Side-chain changes in a minibinder against a DUF4362 domain-containing protein

A site that sets hydrophobic strands beside acidic loops poses two chemical problems for a binder: covering nonpolar side chains, and supplying partners for charged groups that would otherwise be surrounded by water. The site considered here belonged to a DUF4362 domain-containing protein from Planococcaceae, and the binder was a helical minibinder of 66 residues. All structures and binding effects described here were model predictions, not experimental findings.

Target sequence: MEMKKIGLLMLLLAAASACNSGGTSFKASDIIENRHGEVSNEERLYQFYENTVSGEADAVRVTTFTTEGDPTYQDLYFDGNKIKSVEDSSEDKYGSGEVVERECSSILVLTSEKEMVYVLESCDPESEDPTILHLQE

Starting binder sequence: QSRIDRQALRYLRLLLQMLATGGLSSREFYQAYLQFIETGNPDVFLRVYLLVIRRRRRRRRRRRRR

In silico complex, binder last:
């Protein structure tokens, strides 16, 4: 058997590894969960925000559960320059069910005495609701 | 001081985008701006942002039901 077949087999293994890097590859420490307003691991999102300011590449998943208990995901990837946002609502039977990708420039944090809101800025395509997470005491 | 000024400009740009897309009236935008100028407190931008987002979420839910 020629070297071509061995090289093709190695390419297929590499492609399978790349395909396995989706949403299920996030470590628990890189997942923020929002369960009906009760948020876990919110400090990790703040760290992601700080990394977008400092230019340090980073990635997190924000999981939000609907009132029916269905998960929705927002995966944020910062490459050192831009933020890629991948919104996946395919498991929400009452929602759009779409996967939407956007490229955004930065994160704006809105604060008050009792609230904090993380907002994506300058997304392409534009977002009607660029809210990542709303924290409330 | 300069950090607050930079943040205020980003808040203003956000509200201008909401005005341009029809989520915020000219009166509401101007009232938010005046309140910020008078108090120096950026909290008004968070409140206005959430107001606009709640309106968009309500419209989106009505479209799905109808």
């Amino acid at each position: 058997m020629e070297m071509k077949k061995i090289g093709l087999l190695m390419l297929l293994l590499a492609a399978a590894s790349a395909c396995n890097s989706g949403g299920t590859s996030f470590k628990a420490s890189d997942i923020i969960e929002n369960r009906h307003g009760e948020v876990s691991n919110e400090e990790r999102l703040y760290q992601f925000y700080e990394n977008t300011v400092s230019g340090e590449a980073d990635a997190v998943r924000v999981t939000t559960f609907t009132t029916e208990g269905d998960p929705t995901y927002q995966d944020l990837y910062f490459d050192g320059n831009k933020i890629k946002s991948v919104e996946d609502s395919s498991e929400d039977k009452y929602g759009s069910g779409e996967v939407v990708e956007r490229e955004c420039s930065s994160i704006l944090v809105l604060t008050s005495e009792k609230e904090m809101v993380y907002v994506l800025e300058s997304c392409d395509p534009e977002s009607e609701d660029p809210t990542i997470l709303h924290l409330q005491e | 001081q300069s950090r607050i000024d930079r943040q205020a400009l980003r808040y203003l740009r956000l509200l201008l985008q909401m005005l341009a897309t029809g989520g915020l009236s000219s009166r509401e935008f101007y009232q938010a701006y005046l309140q910020f100028i008078e108090t120096g407190n950026p909290d008004v931008f968070l409140r206005v942002y959430l107001l606009v987002i709640r309106r968009r979420r309500r419209r989106r839910r009505r479209r799905r039901r109808r």

In the starting model, Arg10 and Tyr11 of the binder's first helix lay against target Leu108, with Arg10 also pairing with Glu121. On the third helix, Leu46 and Tyr49 covered target Leu110 and Val117, while arginines farther along met Glu128 and Asp129. Each variant was made from, and compared with, the best design at that point, termed the reference. Residues numbered above 66 belong to the target, and the others to the binder unless stated.

Variant 1, with alanine in place of Leu16 and isoleucine in place of both Leu19 and Leu24, showed a loss in predicted affinity. These positions, in the first helix and the following loop, had no stable contact with the target before or after, so the contacts did not explain the loss. The starting design remained the reference.

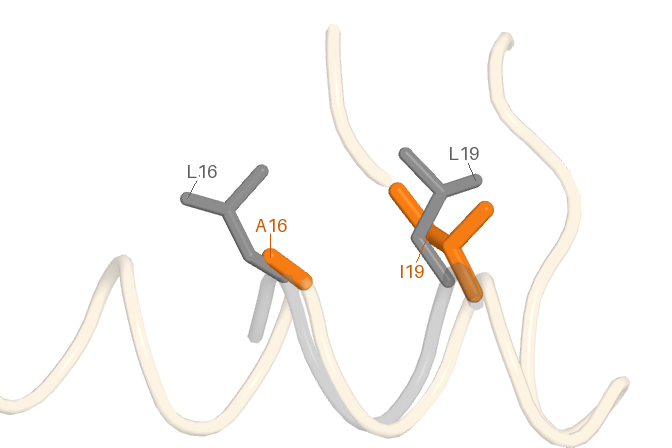
Alanine in place of Leu16 and isoleucine in place of Leu19, with old side chains gray and new ones orange; target residues, blue in close-ups, are too distant to appear here. Here and below, any dashes link polar atoms that lie close in one sampled model; the text counts only contacts that most of the models share.

For variant 2, with lysine in place of Leu46, histidine in place of both Tyr49 and Leu50, and alanine in place of Ile53, the model indicated severely impaired binding. The original third-helix residues had covered a surface including target Leu110, Val117, Val119, Asp129 and His134. The variant could not be placed reliably and was discarded. Polar groups plausibly suited the hydrophobic part of this surface poorly.

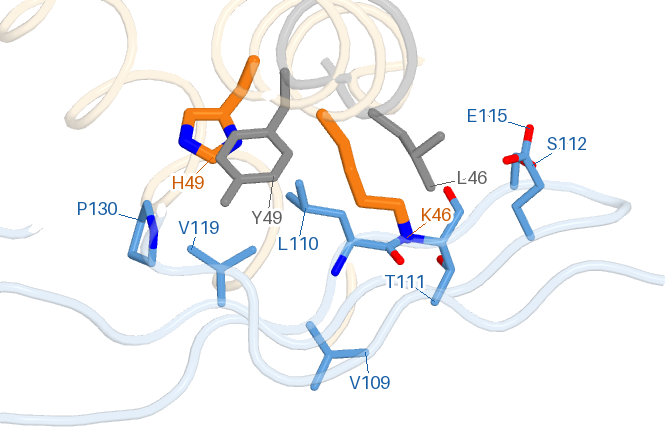
Histidine in place of Tyr49 and lysine in place of Leu46, superimposed on the earlier pose beside target Leu110, Glu115 and Val119.

With glutamate in place of Asp5, glutamine in place of Thr21, alanine in place of Leu46 and threonine in place of Arg56, variant 3 improved on the reference in predicted affinity. Unlike threonine, Gln21 reached target Glu126 and hydrogen-bonded to the Ser127 backbone. Gln17 gained the same contacts, and Leu14 settled against Val119. Ala46 and Thr56 only grazed surfaces their predecessors had rested on, and position 5 stayed outside the interface. Closer engagement of the first helix may have outweighed these losses. All four changes were carried forward.

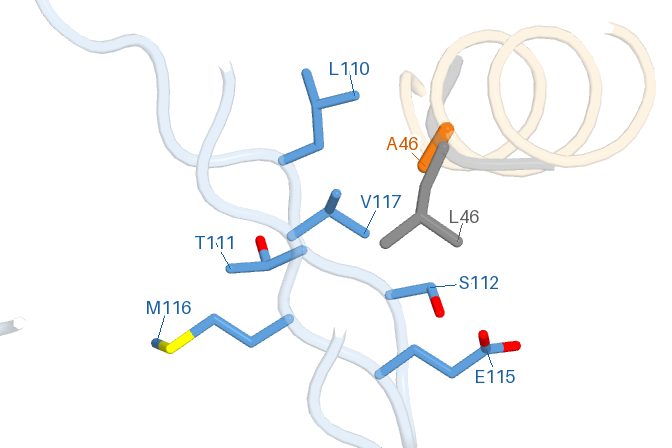
Alanine in place of Leu46, near target Leu110, Thr111, Glu115 and Val117.

Variant 4, with histidine in place of both Ile53 and Arg57 and glutamine in place of Arg65, was predicted to be strongly affinity-reducing. Position 53 exchanged its contact with target Asp129 for Thr131 and His134, His57 lacked arginine's salt bridge to Asp129, and position 65 remained unengaged. Histidine, being shorter than arginine and mostly uncharged, probably left that carboxylate poorly compensated. The changes were dropped.

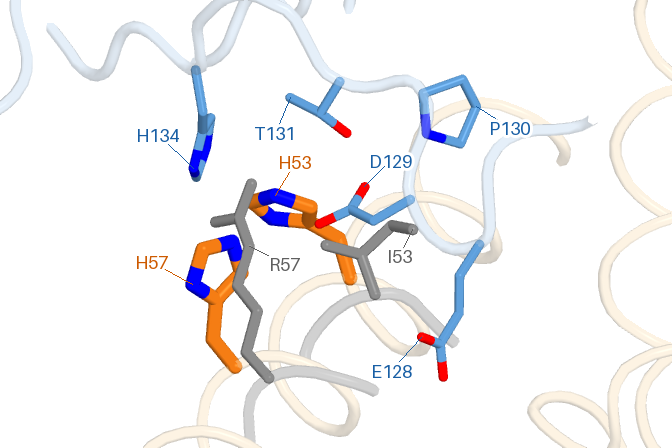
Histidines in place of Ile53 and Arg57, near target Asp129, Thr131 and His134.

Introducing arginine in place of Gln17, asparagine in place of both Gln21 and Arg64, and glycine in place of Tyr49 sharply lowered predicted affinity in variant 5. In the reference, the glutamines held target Glu126 and Ser127, Tyr49 spanned Leu110, Val119 and Pro130, and Arg64 paired with Glu68 and Asp92. No dependable complex emerged, and the reference stood. Losing the aromatic ring to a helix-destabilizing glycine was one possible cause.

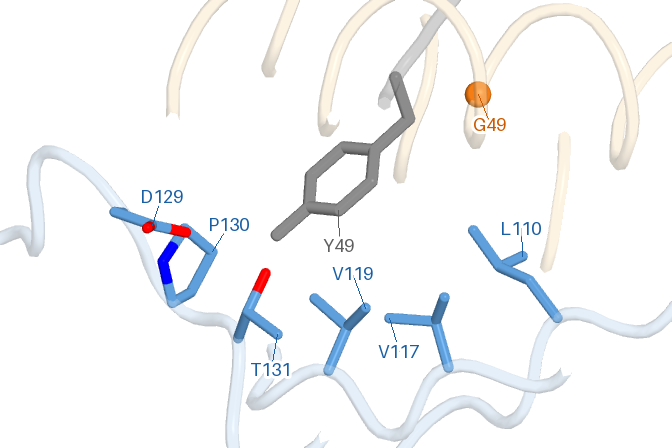
Glycine in place of Tyr49, opposite target Leu110, Val119, Pro130 and Thr131.

Variant 6, with leucine in place of Met18, arginine in place of Ala20 and alanine in place of Arg61, showed a gain in predicted affinity. Arg20 formed a salt bridge with target Glu126 where alanine had made no lasting contact, and neighboring Gln21 now also lay against Glu128. Position 18 remained marginal and position 61 unengaged. The added charge pair offered the simplest explanation, although it was not tested alone. This variant became the reference.

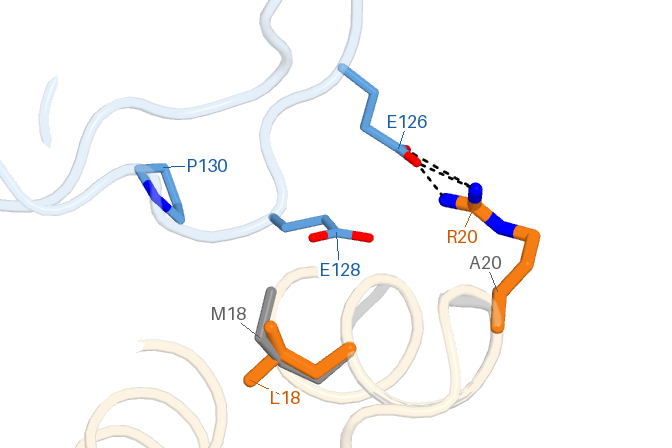
Leucine in place of Met18 and arginine in place of Ala20, near target Glu126, Glu128 and Pro130.

For variant 7, with alanine in place of Tyr11, the model indicated improved binding. Tyrosine had rested on target Leu108 and Leu110, which alanine only brushed, while Ala46 gained contact with Thr111. The benefit belonged to this single change, perhaps because removing a bulky ring let the helices seat more comfortably on the strands. Ala11 was carried forward.

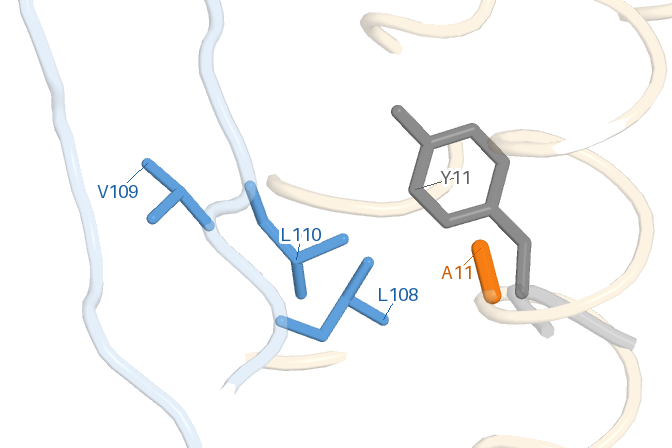
Alanine in place of Tyr11, beside target Leu108, Val109 and Leu110.

With asparagine in place of Gln7, arginine in place of Leu18 and isoleucine in place of Arg65, variant 8 had greatly diminished predicted affinity. Asn7 gained packing against target Leu108, and Arg18, like leucine, scarcely reached Glu128. In the binder's tail, Ile65 lost the packing and backbone hydrogen bond that Arg65 now made with Tyr94. Contacts with Leu110, Ser112 and Glu126 also lapsed, suggesting a wider disturbance. The variant was set aside.

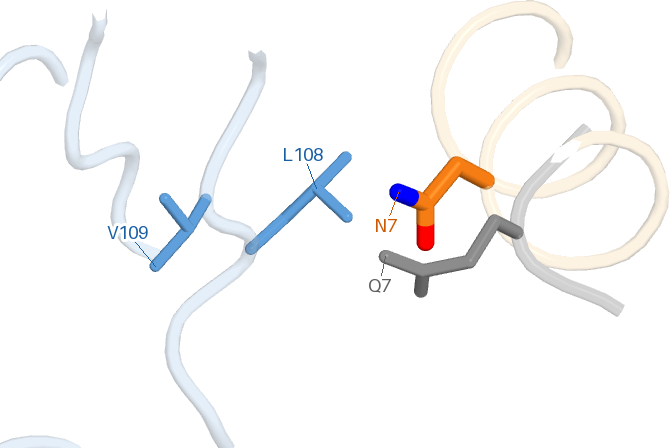
Asparagine in place of Gln7, beside target Leu108 and Val109.

Variant 9, with lysine in place of both Arg10 and Leu14, proline in place of Asp43 and methionine in place of Arg65, was computed to be strongly affinity-reducing. Lys10 reproduced neither arginine's salt bridge with target Glu121 nor its hydrogen bond to the Ile107 backbone, suggesting that charge alone was insufficient there. Lys14 met Leu108 instead of Val119, Pro43 lost a hydrogen bond to the Glu113 backbone, and Met65 released Tyr94. None of the changes was kept.

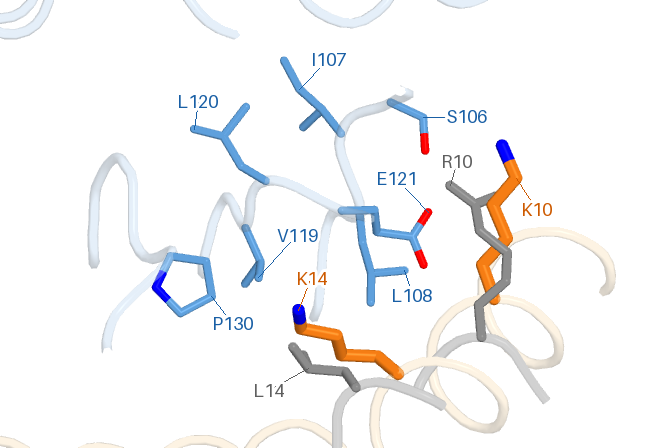
Lysines in place of Leu14 and Arg10, near target Ile107, Leu108, Val119 and Glu121.

Introducing tyrosine in place of Ala11, arginine in place of Gln17, alanine in place of Arg20 and serine in place of Gln21 greatly lowered predicted affinity in variant 10. Tyr11 again covered target Leu108 and Leu110, and Arg17 took over the Glu126 salt bridge from position 20. The short Ser21, however, made none of glutamine's contacts. Fewer hydrogen bonds to the loop and the restored bulk at position 11 may both have contributed. The reference was unchanged.

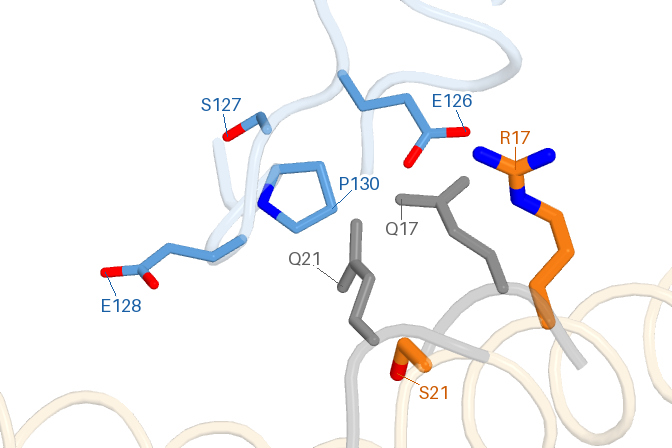
Arginine in place of Gln17 and serine in place of Gln21, near target Glu126, Ser127 and Glu128.

Variant 11, with lysine in place of Leu18, methionine in place of Tyr49 and asparagine in place of Arg60, showed a large loss in predicted affinity. Met49 retained target Leu110 but gave up Val117, Val119, Pro130 and both hydrogen bonds to Thr131. Asn60 lost a salt bridge with Glu128. A new hydrogen bond from Lys18 to the Glu128 backbone apparently could not compensate, and the variant was dropped.

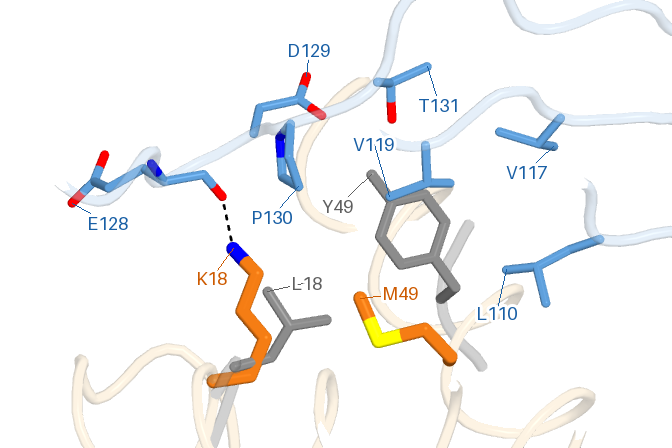
Methionine in place of Tyr49 and lysine in place of Leu18, near target Leu110, Val119, Glu128 and Thr131.

For variant 12, with isoleucine in place of Tyr49, the model indicated severely impaired binding. Of tyrosine's target partners, only Leu110 remained, and Gln21, Asp43 and Ala46 each lost a contact too. This isolated change suggested that hydrophobicity was not enough: a short, branched side chain could neither span the patch nor hydrogen-bond to Thr131. Tyr49 was retained.

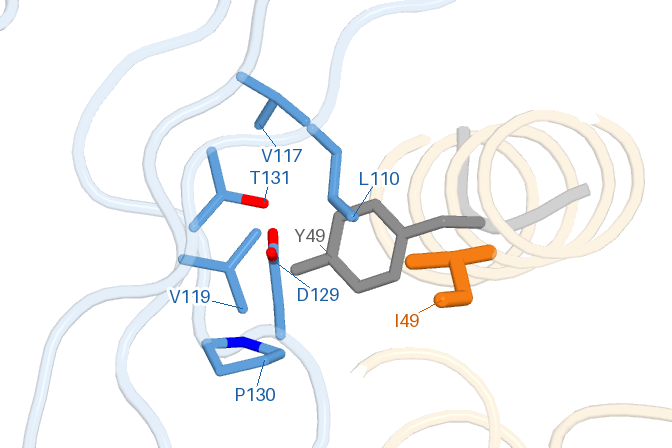
Isoleucine in place of Tyr49, opposite target Leu110, Val117, Val119 and Thr131.

With lysine in place of both Arg10 and Gln21, histidine in place of Arg20 and phenylalanine in place of Tyr49, variant 13 fell far below the reference in predicted affinity. Phe49 preserved the ring's packing but, lacking the hydroxyl, lost both hydrogen bonds to target Thr131. Lys10 kept only Leu108, His20 disengaged, and Lys21 paired with Glu126 without holding the Ser127 backbone. Several polar anchors vanished together, so the hydroxyl's share was unresolved. The reference stood.

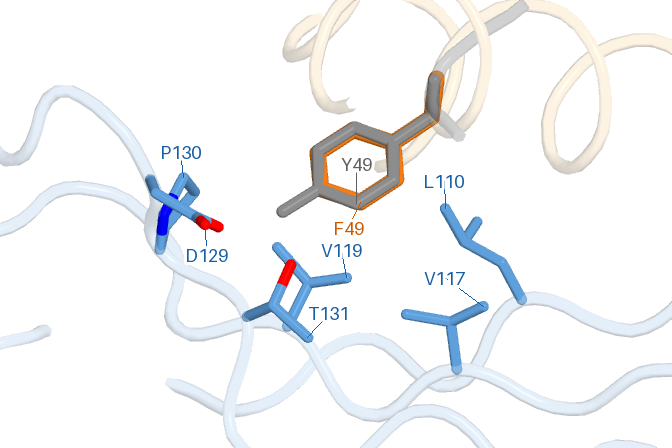
Phenylalanine in place of Tyr49, opposite target Leu110, Val119, Pro130 and Thr131.

Variant 14, with glutamate in place of Gln21, lysine in place of Arg57 and aspartate in place of Arg59, was predicted to be strongly affinity-reducing. Glu21 put a negative charge beside target Glu126, where glutamine had formed a hydrogen bond. Asp59 lost a salt bridge with Glu128, whereas Lys57 preserved the one with Asp129. Repulsion from the acidic loop was the likely cause, and the changes were discarded.

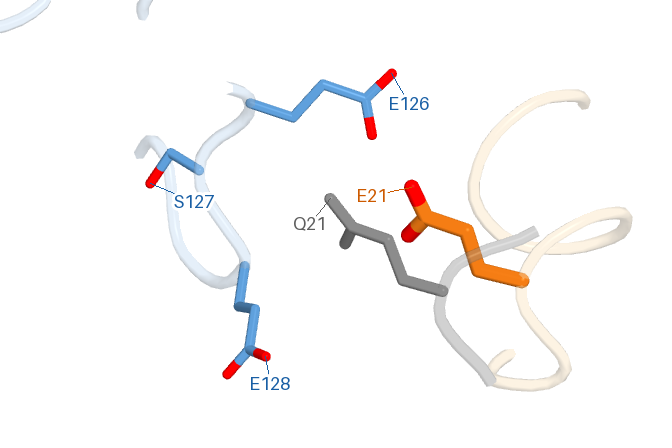
Glutamate in place of Gln21, beside target Glu126, Ser127 and Glu128.

Introducing alanine in place of both Gly23 and Arg64, valine in place of Thr56 and glutamine in place of Arg66 left predicted affinity about the same in variant 15. Positions 23, 56 and 66 had little or no target contact in either design, but Ala64 gave up salt bridges with Glu68 and Asp92. Such pairs, on a presumably mobile tail, may have been worth little. The reference was kept.

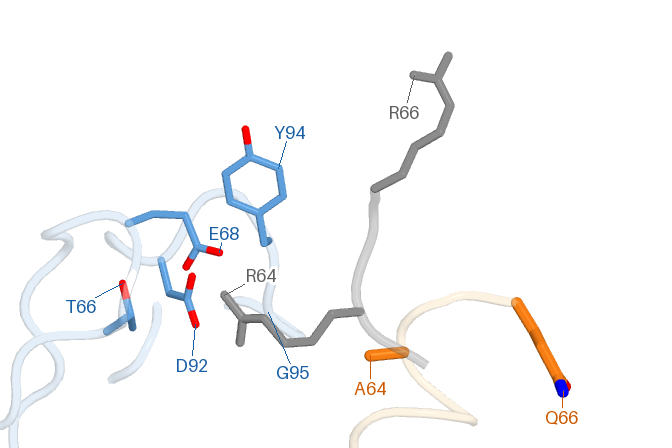
Alanine in place of Arg64 and glutamine in place of Arg66, near target Glu68, Asp92 and Tyr94.

Variant 16, with tyrosine in place of Arg54, showed essentially no change in predicted affinity. This third-helix arginine had only skimmed target Glu115 and His134, and tyrosine made no persistent contact, consistent with a peripheral position. The change was not adopted.

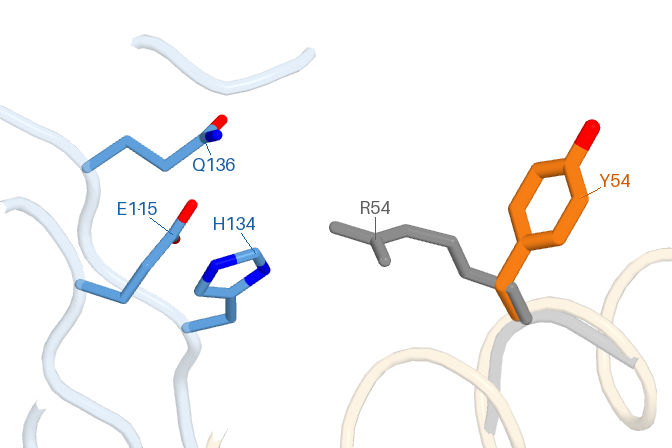
Tyrosine in place of Arg54, with target Glu115, His134 and Gln136.

For variant 17, with arginine in place of Gln21, histidine in place of Asp43 and tyrosine in place of Arg65, the model indicated impaired binding. Arg21 formed a salt bridge with target Glu126, but positions 17 and 21 both lost their hold on Ser127. His43 lay along Thr111 to Glu113 and Tyr65 engaged Glu68 and Tyr94, each without its predecessor's hydrogen bond to the target backbone. The new contacts seemingly did not repay those lost, and the reference remained.

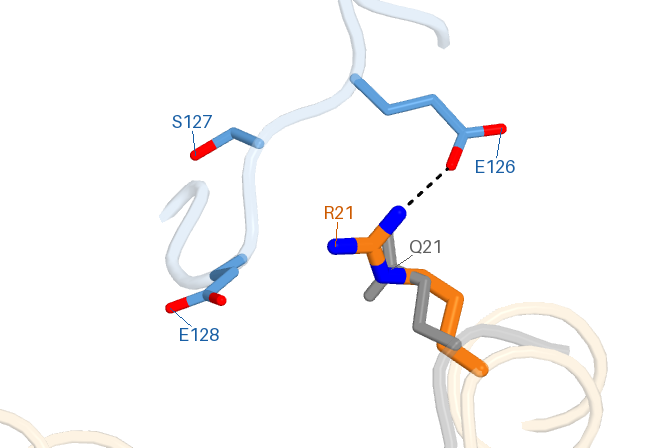
Arginine in place of Gln21, beside target Glu126, Ser127 and Glu128.

With alanine in place of Gln17, variant 18 roughly retained the predicted affinity of the reference. Alanine hardly reached target Glu126 and lost the hydrogen bond to the Ser127 backbone, while Thr56 and Arg60 gained packing against Glu128. Gln17 thus appeared dispensable, possibly because Arg20 and Gln21 still held the same loop. The change was not carried forward.

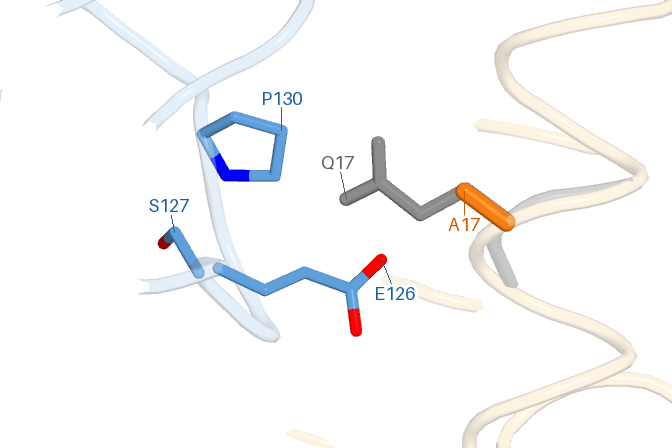
Alanine in place of Gln17, near target Glu126, Ser127 and Pro130.

The best design overall was variant 7, which also carried the changes of variants 3 and 6. It was predicted to bind far better than the starting design, and its interface was modelled with confidence.

Final binder sequence: QSRIERQALRALRLLLQLLRQGGLSSREFYQAYLQFIETGNPDVFARVYLLVIRRTRRRRARRRRR

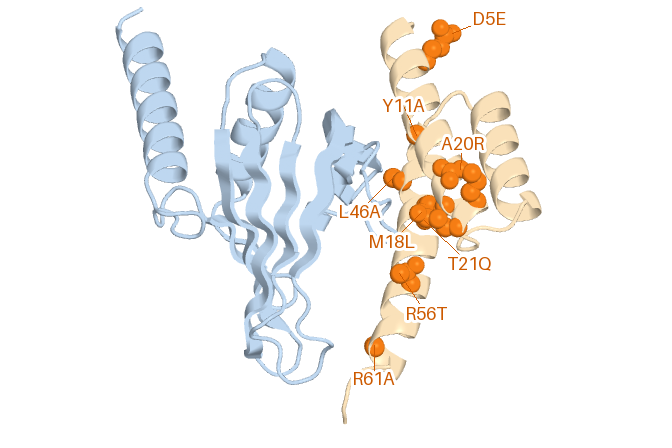
The final complex, with the target pale blue, the binder pale orange and side chains that differ from the start as orange spheres.

Over the hydrophobic strands, the predictions most clearly favored tyrosine at binder position 49, its ring covering target Leu110, Val117, Val119 and Pro130 and its hydroxyl reaching Thr131. Nearby, alanine was preferred to tyrosine at position 11. The best design completed this face with Leu14, Ala46, Leu50 and Ile53, flanked by Arg10, which held target Glu121 and the Ile107 backbone, and Asp43, which held the Glu113 backbone. Evidence for these surrounding positions came only from combined changes.

At the acidic loop, again on combined evidence, the predictions favored a neutral, hydrogen-bonding glutamine at position 21 and positive side chains at positions 20, 57, 59 and 60, facing target Glu126, Glu128 and Asp129. Arg65 added a hold on Tyr94, whereas Gln17, Arg54 and Arg64 could be replaced at little predicted cost. The models argued against removing the ring at position 49 or restoring it at 11 and, less directly, against lysine at 10, charges over the hydrophobic patch and carboxylates facing the acidic loop.